The starting design was an 88-residue minibinder against a Bacillaceae protein containing a tetratricopeptide repeat group 5 domain.

Target sequence: MERCIIMDGLEQAIMYRKEGQLEQAKKLIMQALQEQPNDPYTLLEAGYVHDQMELAPQAINYYEQALDNGLFGDHRKDGLLCLGSSYRAVGLYEKAKETLEIGMSEFPSCNEMYIFFAMTLYNLGDYDLAMEILLSKLAETSSDGGIQKYEEAIKFYSTRLDETFN

Starting binder sequence: SRRPPAGARRFSLAGGDFALLRYHRKQALREQGLESDPDQDALVAAYVRENFGDEATYYVEDGVVYFVSDSGEVYTWEEVLALAEAAA

Structure prediction before any mutation:
């Protein structure tokens, strides 16, 4: 059975956004914000649609507002990730790092959070730890049999990339 | 006895992934012109996993990583390393 016969404007906007109809999604999301300007979930969806339209400064503003208004659970996880990624996209690397630190602390099983943190470390010049994190996560999460066979070796070398062995 | 500073950001040790802890350790040492030892870092992480409760946290202050047990006891990185080495 269908969930709701009549979808509210935000639910319609989410459908349009996922279908790639971003101008229609934005129109409905902005209307929903007029009705509920401080709703953290509506603010999060405003962040998503602007992010997908490649309007990073606007997306950042909406993600910040969503978090400030009390995102929780999986929405908070996604908001922290998207905000961190957007900060990185506009070159605000320290803000990206700080945001992703919060995300990793609150959501330690979220592997994608560590990937974006590692990319941000690269931008900050912390190349060795960026590589260590990426290699460790690759080894731990790969379903490729060849990578799995070498998991222990990859993790061993991930902290020793500059060492030589005679 | 030490108490955590009221304004310090606390980071969770739950979940068992210590990449953030290792980042903060490396940064604290880098500010002193020192490099971390990944074997010592692994030993500290393992000790904390085995001996600090599920609600344990850590914070960084003045270039030092401090661990806070779930009973509220505060240890420096060096104190935990010494405990970990003694337990090995």
């Amino acid at each position: 059975m269908e969930r709701c016969i009549i979808m509210d404007g935000l639910e319609q906007a989410i459908m349009y956004r996922k279908e790639g109809q971003l101008e229609q999604a934005k129109k409905l999301i902005m209307q929903a914000l007029q009705e509920q300007p401080n709703d953290p979930y509506t603010l999060l969806e405003a962040g998503y649609v602007h992010d997908q339209m490649e309007l990073a400064p606007q997306a950042i503003n909406y993600y910040e507002q969503a978090l400030d208004n009390g995102l929780f659970g999986d929405h908070r996880k996604d908001g922290l990730l998207c905000l961190g990624s957007s900060y990185r996209a506009v070159g605000l690397y320290e803000k990206a790092k700080e945001t992703l630190e919060i995300g990793m602390s609150e959501f330690p099983s979220c592997n994608e959070m560590y990937i974006f943190f590692a990319m941000t470390l690269y931008n900050l010049g912390d190349y060795d730890l960026a590589m260590e994190i990426l290699l460790s996560k690759l080894a731990e999460t790969s379903s490729d049999g060849g990578i799995q066979k070498y998991e222990e070796a990859i993790k061993f070398y991930s902290t020793r990339l500059d060492e030589t062995f005679n | 006895s030490r108490r955590p500073p009221a304004g310090a950001r606390r980071f969770s040790l739950a979940g068992g992934d210590f990449a953030l802890l290792r980042y903060h350790r490396k940064q604290a040492l880098r500010e002193q012109g020192l490099e971390s030892d990944p074997d010592q870092d692994a030993l500290v992480a393992a000790y904390v996993r085995e001996n600090f409760g599920d609600e344990a946290t850590y914070y960084v202050e003045d270039g030092v990583v401090y661990f806070v047990s779930d009973s509220g006891e505060v240890y420096t990185w060096e104190e935990v390393l010494a405990l970990a080495e003694a337990a090995a």

The binder lay with its first helix across the target's helices. Y23 reached into a hydrophobic patch of target F117, L121 and L129 and hydrogen-bonded to target K97, while L20 rested against target E101, M104 and S105. Around them, D17, R22, K26, R30 and D39 formed salt bridges with target K137, E132, D128, D126 and R160, respectively. A binder loop carrying R9, F11 and S12 ran past target I102 and S105.

Every structure, and every gain, loss or tie in binding, was computed rather than measured. Each round made substitutions in the template, the best binder up to that point.

## Round 1: S12Y, D17Q, Y23D

With S12Y, D17Q and Y23D, the predicted interaction lost strength against the starting template. D23 formed a salt bridge with target K97, but gave up the ring's contacts with target F117 and L121 and brought negative charge near target E101 and D126. That looked costly, though the two loop substitutions could have contributed.

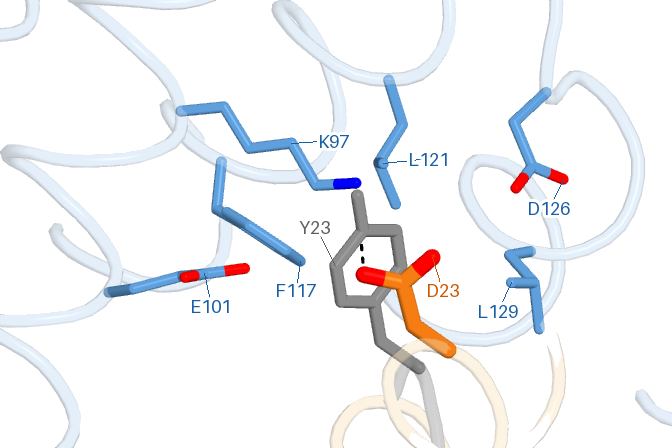
Y23D beside target K97, E101, F117 and D126, with the old side chain gray, the new one orange and target residues blue. These views use one predicted model apiece and draw its polar contacts as dashes; the description keeps to bonds found in a majority of the models.

## Round 2: A45F

The model suggested that A45F left affinity about where it was. Neither side chain at this second-helix position made lasting contact with the target, so the ring apparently had little to offer. The template kept alanine.

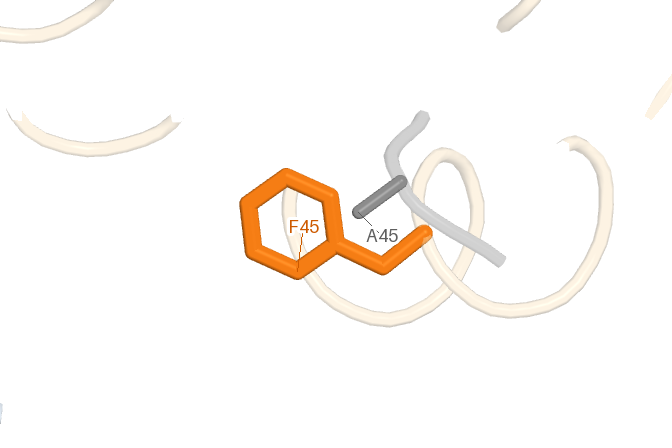
A45F, with no target residue near enough to draw.

## Round 3: K26L

Introducing K26L was predicted to lower binding. Leucine still touched target L129 but could not replace lysine's salt bridge to target D128, suggesting that charge mattered beside this acidic edge. The backbone hydrogen bond from S12 to target S105 also disappeared.

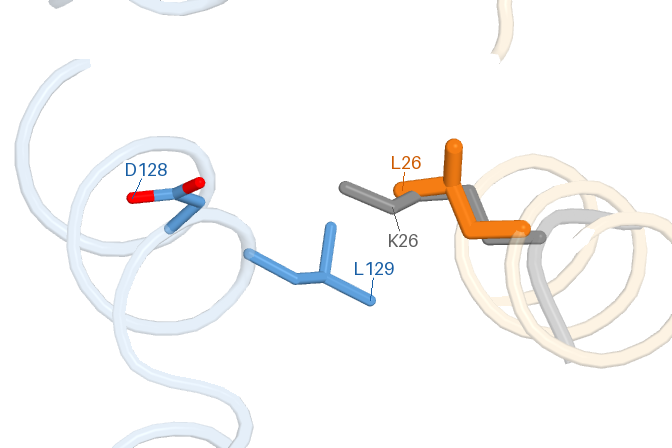
K26L beside target D128 and L129.

## Round 4: D17N

There was reason to expect that D17N made binding neither stronger nor weaker. The neutral amide lost the salt bridge to target K137, but removed a like charge near target E140 and hydrogen-bonded to target Y114 and the backbone of target M104. These effects may have cancelled, and D17 stayed.

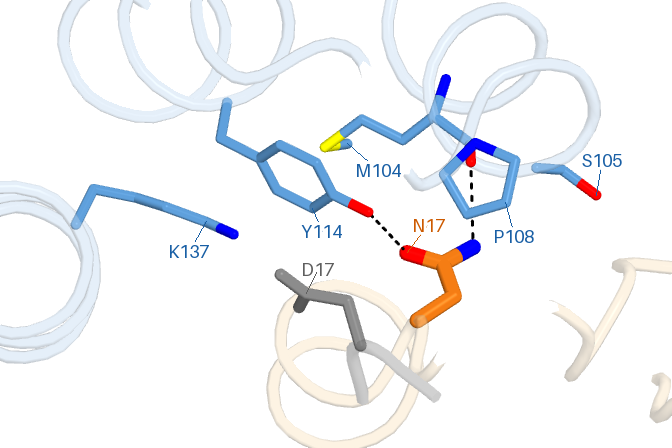
D17N among target M104, Y114 and K137.

## Round 5: R10M

Against the template, R10M was predicted to make a better binder. Arginine had only grazed target S105, whereas M10 made a backbone hydrogen bond to it, replacing the one from S12. R9 also gained contact with target S105, and S12 with target P108, so the benefit probably came from how the loop sat. R10M was carried forward.

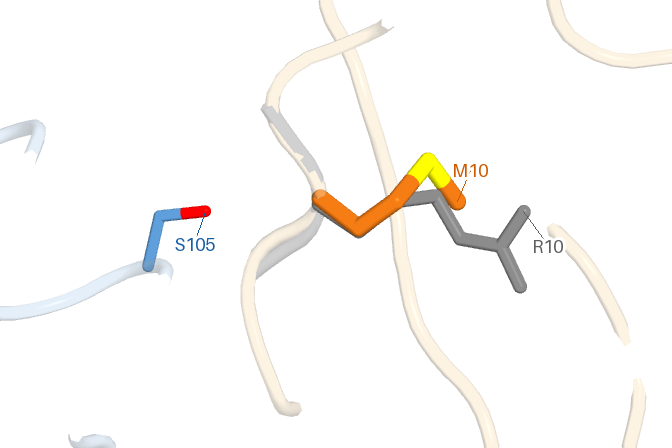
R10M beside target S105, with the old binder laid onto the new pose.

## Round 6: F11Y

The modelled interaction of the F11Y variant lost a great deal of strength. Phenylalanine had lain against target E101 and S105, but tyrosine hardly reached either, and R9 and S12 lost their recently gained contacts. The added hydroxyl seemed to unseat the loop.

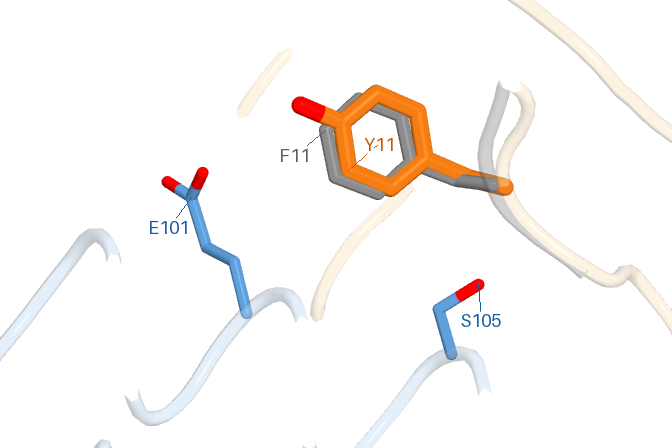
F11Y near target E101 and S105, with the old binder laid onto the new pose.

## Round 7: D17G, L20F, R30Q

The model suggested that D17G, L20F and R30Q left affinity far lower than before. G17 and Q30 gave up salt bridges to target K137 and D126, although K26 picked up the latter. F20 stayed against target M104 and F117 while trading target Y114 for E101. Lost charge pairing and added bulk were both plausible causes.

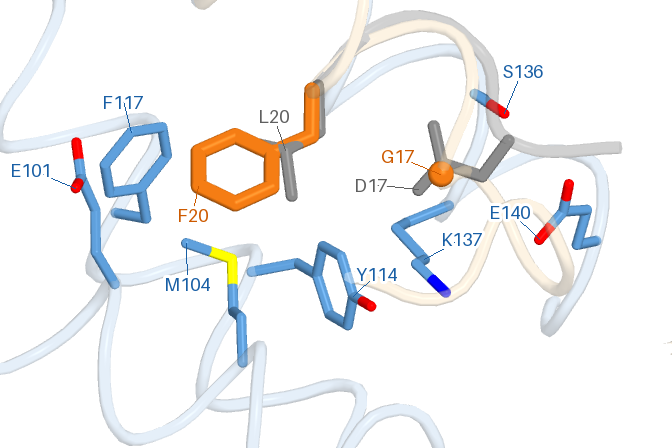
L20F and D17G among target M104, Y114, F117 and K137.

## Round 8: R9P, Y23K, R30K

Introducing R9P, Y23K and R30K was predicted to lower binding sharply. The variant could not be placed reliably, leaving its contacts unknown. Putting a charge where the ring had met target F117, L121 and L129 was a likely liability, and proline may also have constrained the loop.

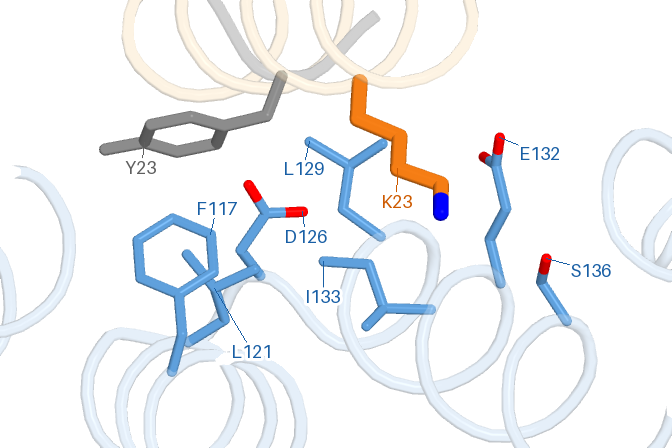
Y23K with target F117, L121, L129 and E132.

## Round 9: R9K, F11L, F18L

There was reason to expect that R9K, F11L and F18L made binding much weaker. No dependable pose emerged. In the template, R9 and F11 together covered target E101, I102 and S105, while F18 had no persistent target contact. Suspicion therefore fell on the first two substitutions, though neither was isolated.

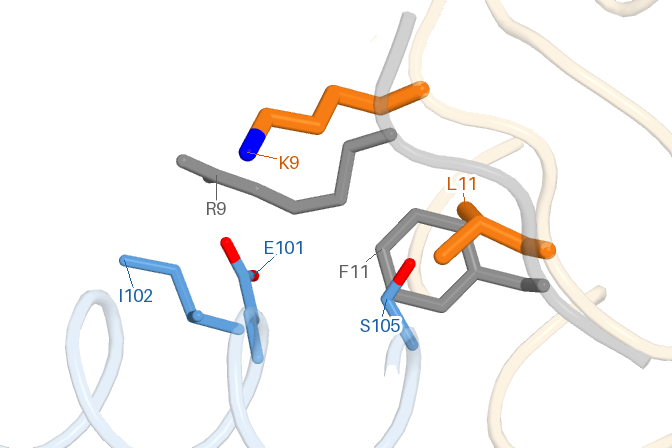
R9K and F11L with target E101, I102 and S105.

## Round 10: L20F

Against the template, L20F alone was predicted to make a poorer binder. Phenylalanine met target M104, Y114 and F117, just as leucine had, but neighbouring A19 lost contact with target E132. The larger ring may have fitted less comfortably. The drop was smaller than in round 7, implying that D17G, R30Q or both had added to that loss.

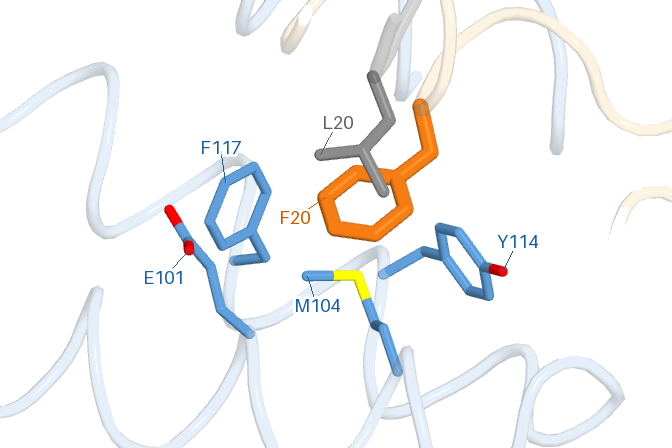
L20F beside target M104, Y114 and F117.

## Round 11: R9L

The computed interaction of the R9L variant gained strength over the template. Leucine kept arginine's contacts with target I102 and S105 and added target E101. A compact nonpolar side chain plausibly suited a site where arginine had supplied packing without a salt bridge. R9L joined R10M in the template.

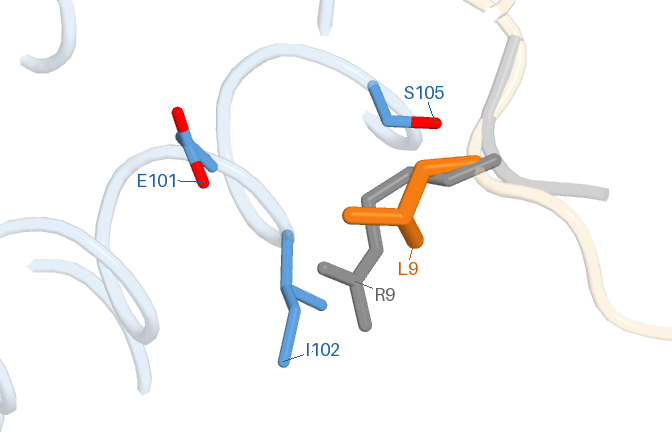
R9L beside target E101, I102 and S105.

## Round 12: A19S, Q27H, T76S

The model suggested that A19S, Q27H and T76S left affinity higher than before. On the first helix, H27 hydrogen-bonded to target K97, which glutamine had only brushed. S19 kept alanine's contacts with target E132 and I133, and position 76, on the third strand, remained outside the interface. The new bond was a plausible but untested explanation, and all three were carried forward.

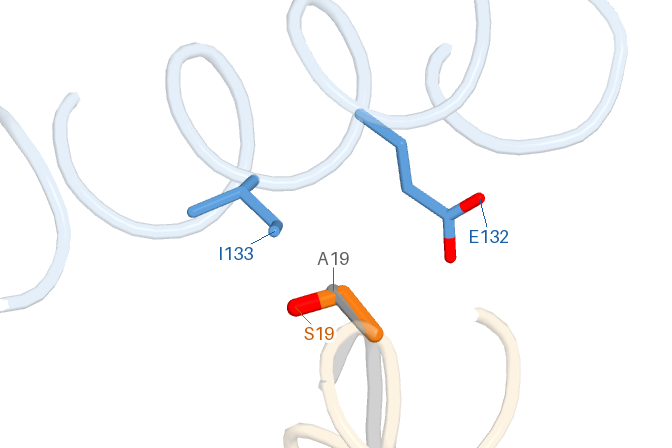
A19S beside target E132 and I133.

## Round 13: M10L, S12P, D17S

Introducing M10L, S12P and D17S was predicted to lower binding. L10 preserved the backbone bond to target S105, and P12 touched that residue as well as target P108. D17 had by now formed a hydrogen bond to target S136, which serine exchanged for contact with target Y114. That lost bond or proline's rigidity may have outweighed the added contacts.

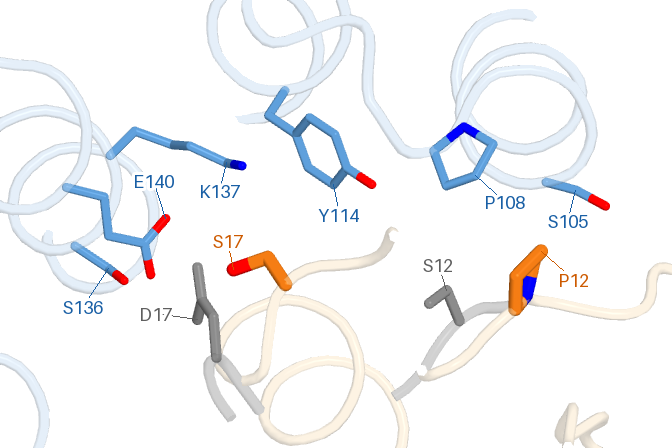
D17S and S12P among target S105, P108, Y114 and S136.

## Round 14: F11L, Y23D, R30K

There was reason to expect that F11L, Y23D and R30K made binding far weaker. The pose was too uncertain to yield contacts. Two aromatic rings had gone at once, one from beside target E101 and S105 and one from the hydrophobic patch, possibly loosening both loop and helix.

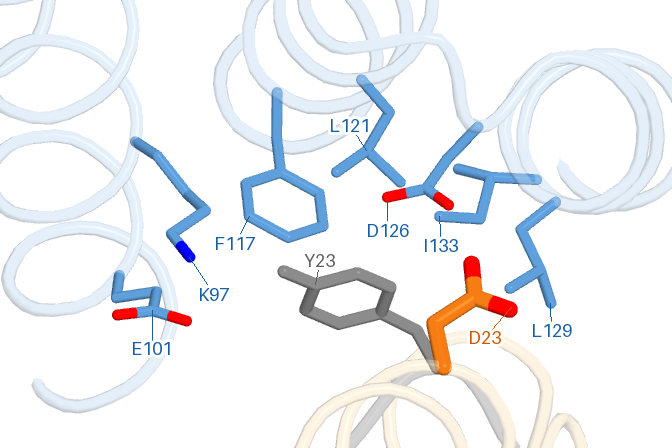
Y23D near target K97, F117, L121 and L129, with the variant laid onto the earlier design's pose.

## Round 15: Y23F

Against the template, Y23F was predicted to make a poorer binder. The ring still lay against target F117, L121 and L129, but without the hydroxyl it could only touch target K97. This pointed to a contribution from tyrosine's hydrogen bond in addition to its packing.

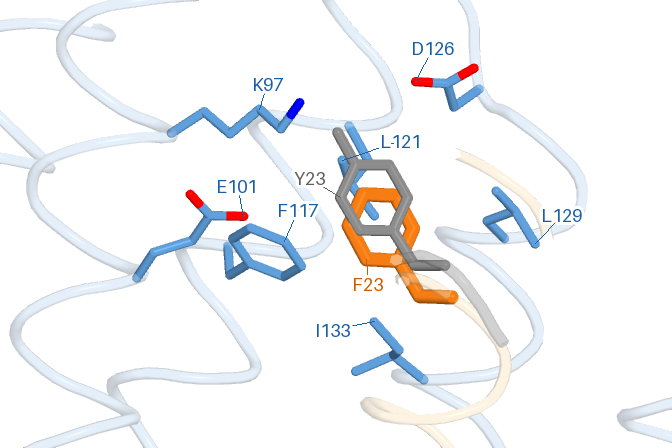
Y23F among target K97, F117, L121 and L129.

## Round 16: S12V, K26Q, R30K

With S12V, K26Q and R30K, the predicted interaction lost strength against the template. Like the residues they replaced, V12 touched target P108, Q26 touched target L129, and K30 formed a salt bridge with target D126. The contacts did not explain the loss.

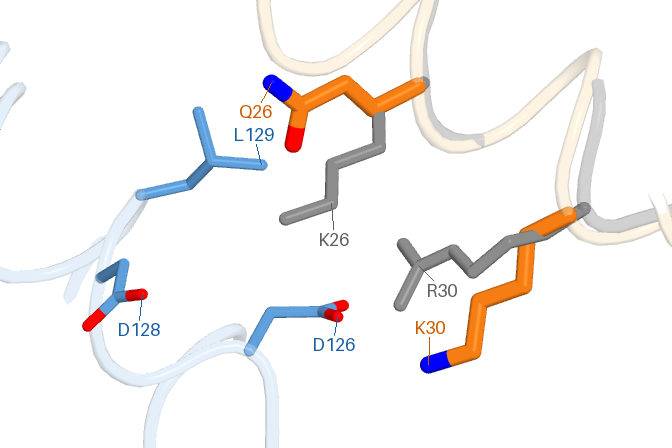
K26Q and R30K beside target D126, D128 and L129.

## The final design and what the predictions favored

The best design came from round 12 and carried R9L, R10M, A19S, Q27H and T76S. Its predicted binding was far better than that of the start, and its interface was modelled with confidence.

Final binder sequence: SRRPPAGALMFSLAGGDFSLLRYHRKHALREQGLESDPDQDALVAAYVRENFGDEATYYVEDGVVYFVSDSGEVYSWEEVLALAEAAA

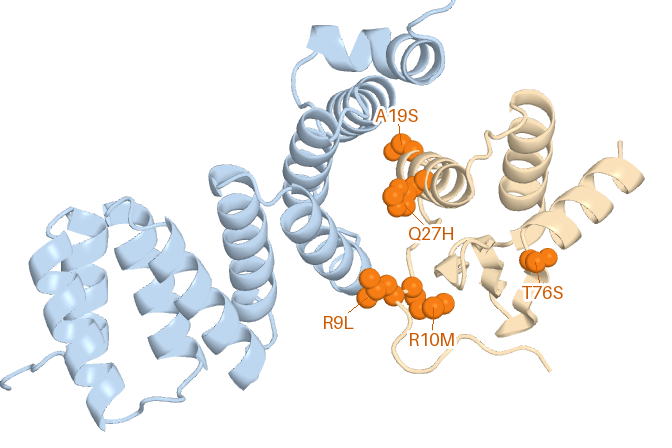
The final complex, with the target pale blue, the binder pale orange and side chains that differ from the start as orange spheres.

On the binder's first helix, the predictions favored tyrosine at 23, covering target F117, L121 and L129 while bonding to target K97, and leucine at 20 against target M104 and F117. Polar residues bordered this core: R22 and R30 paired with target E132 and D126, and H24 and H27 hydrogen-bonded to target E101 and K97, though none was tested alone. Lysine was preferred to leucine at 26, even though its salt bridge was absent from the final model.

In the binder's loop, they favored leucine at 9 and phenylalanine at 11 along the target helix bearing E101, I102 and S105, with methionine at 10 supplying a backbone hydrogen bond. Position 17 accepted aspartate or asparagine.

The predictions argued against a hydroxyl on the ring at 11, phenylalanine at 20 and removal of the hydroxyl at 23. Every variant with a charge at 23, leucine at 11 or a replacement for R30 also fared worse, although those substitutions always came with others.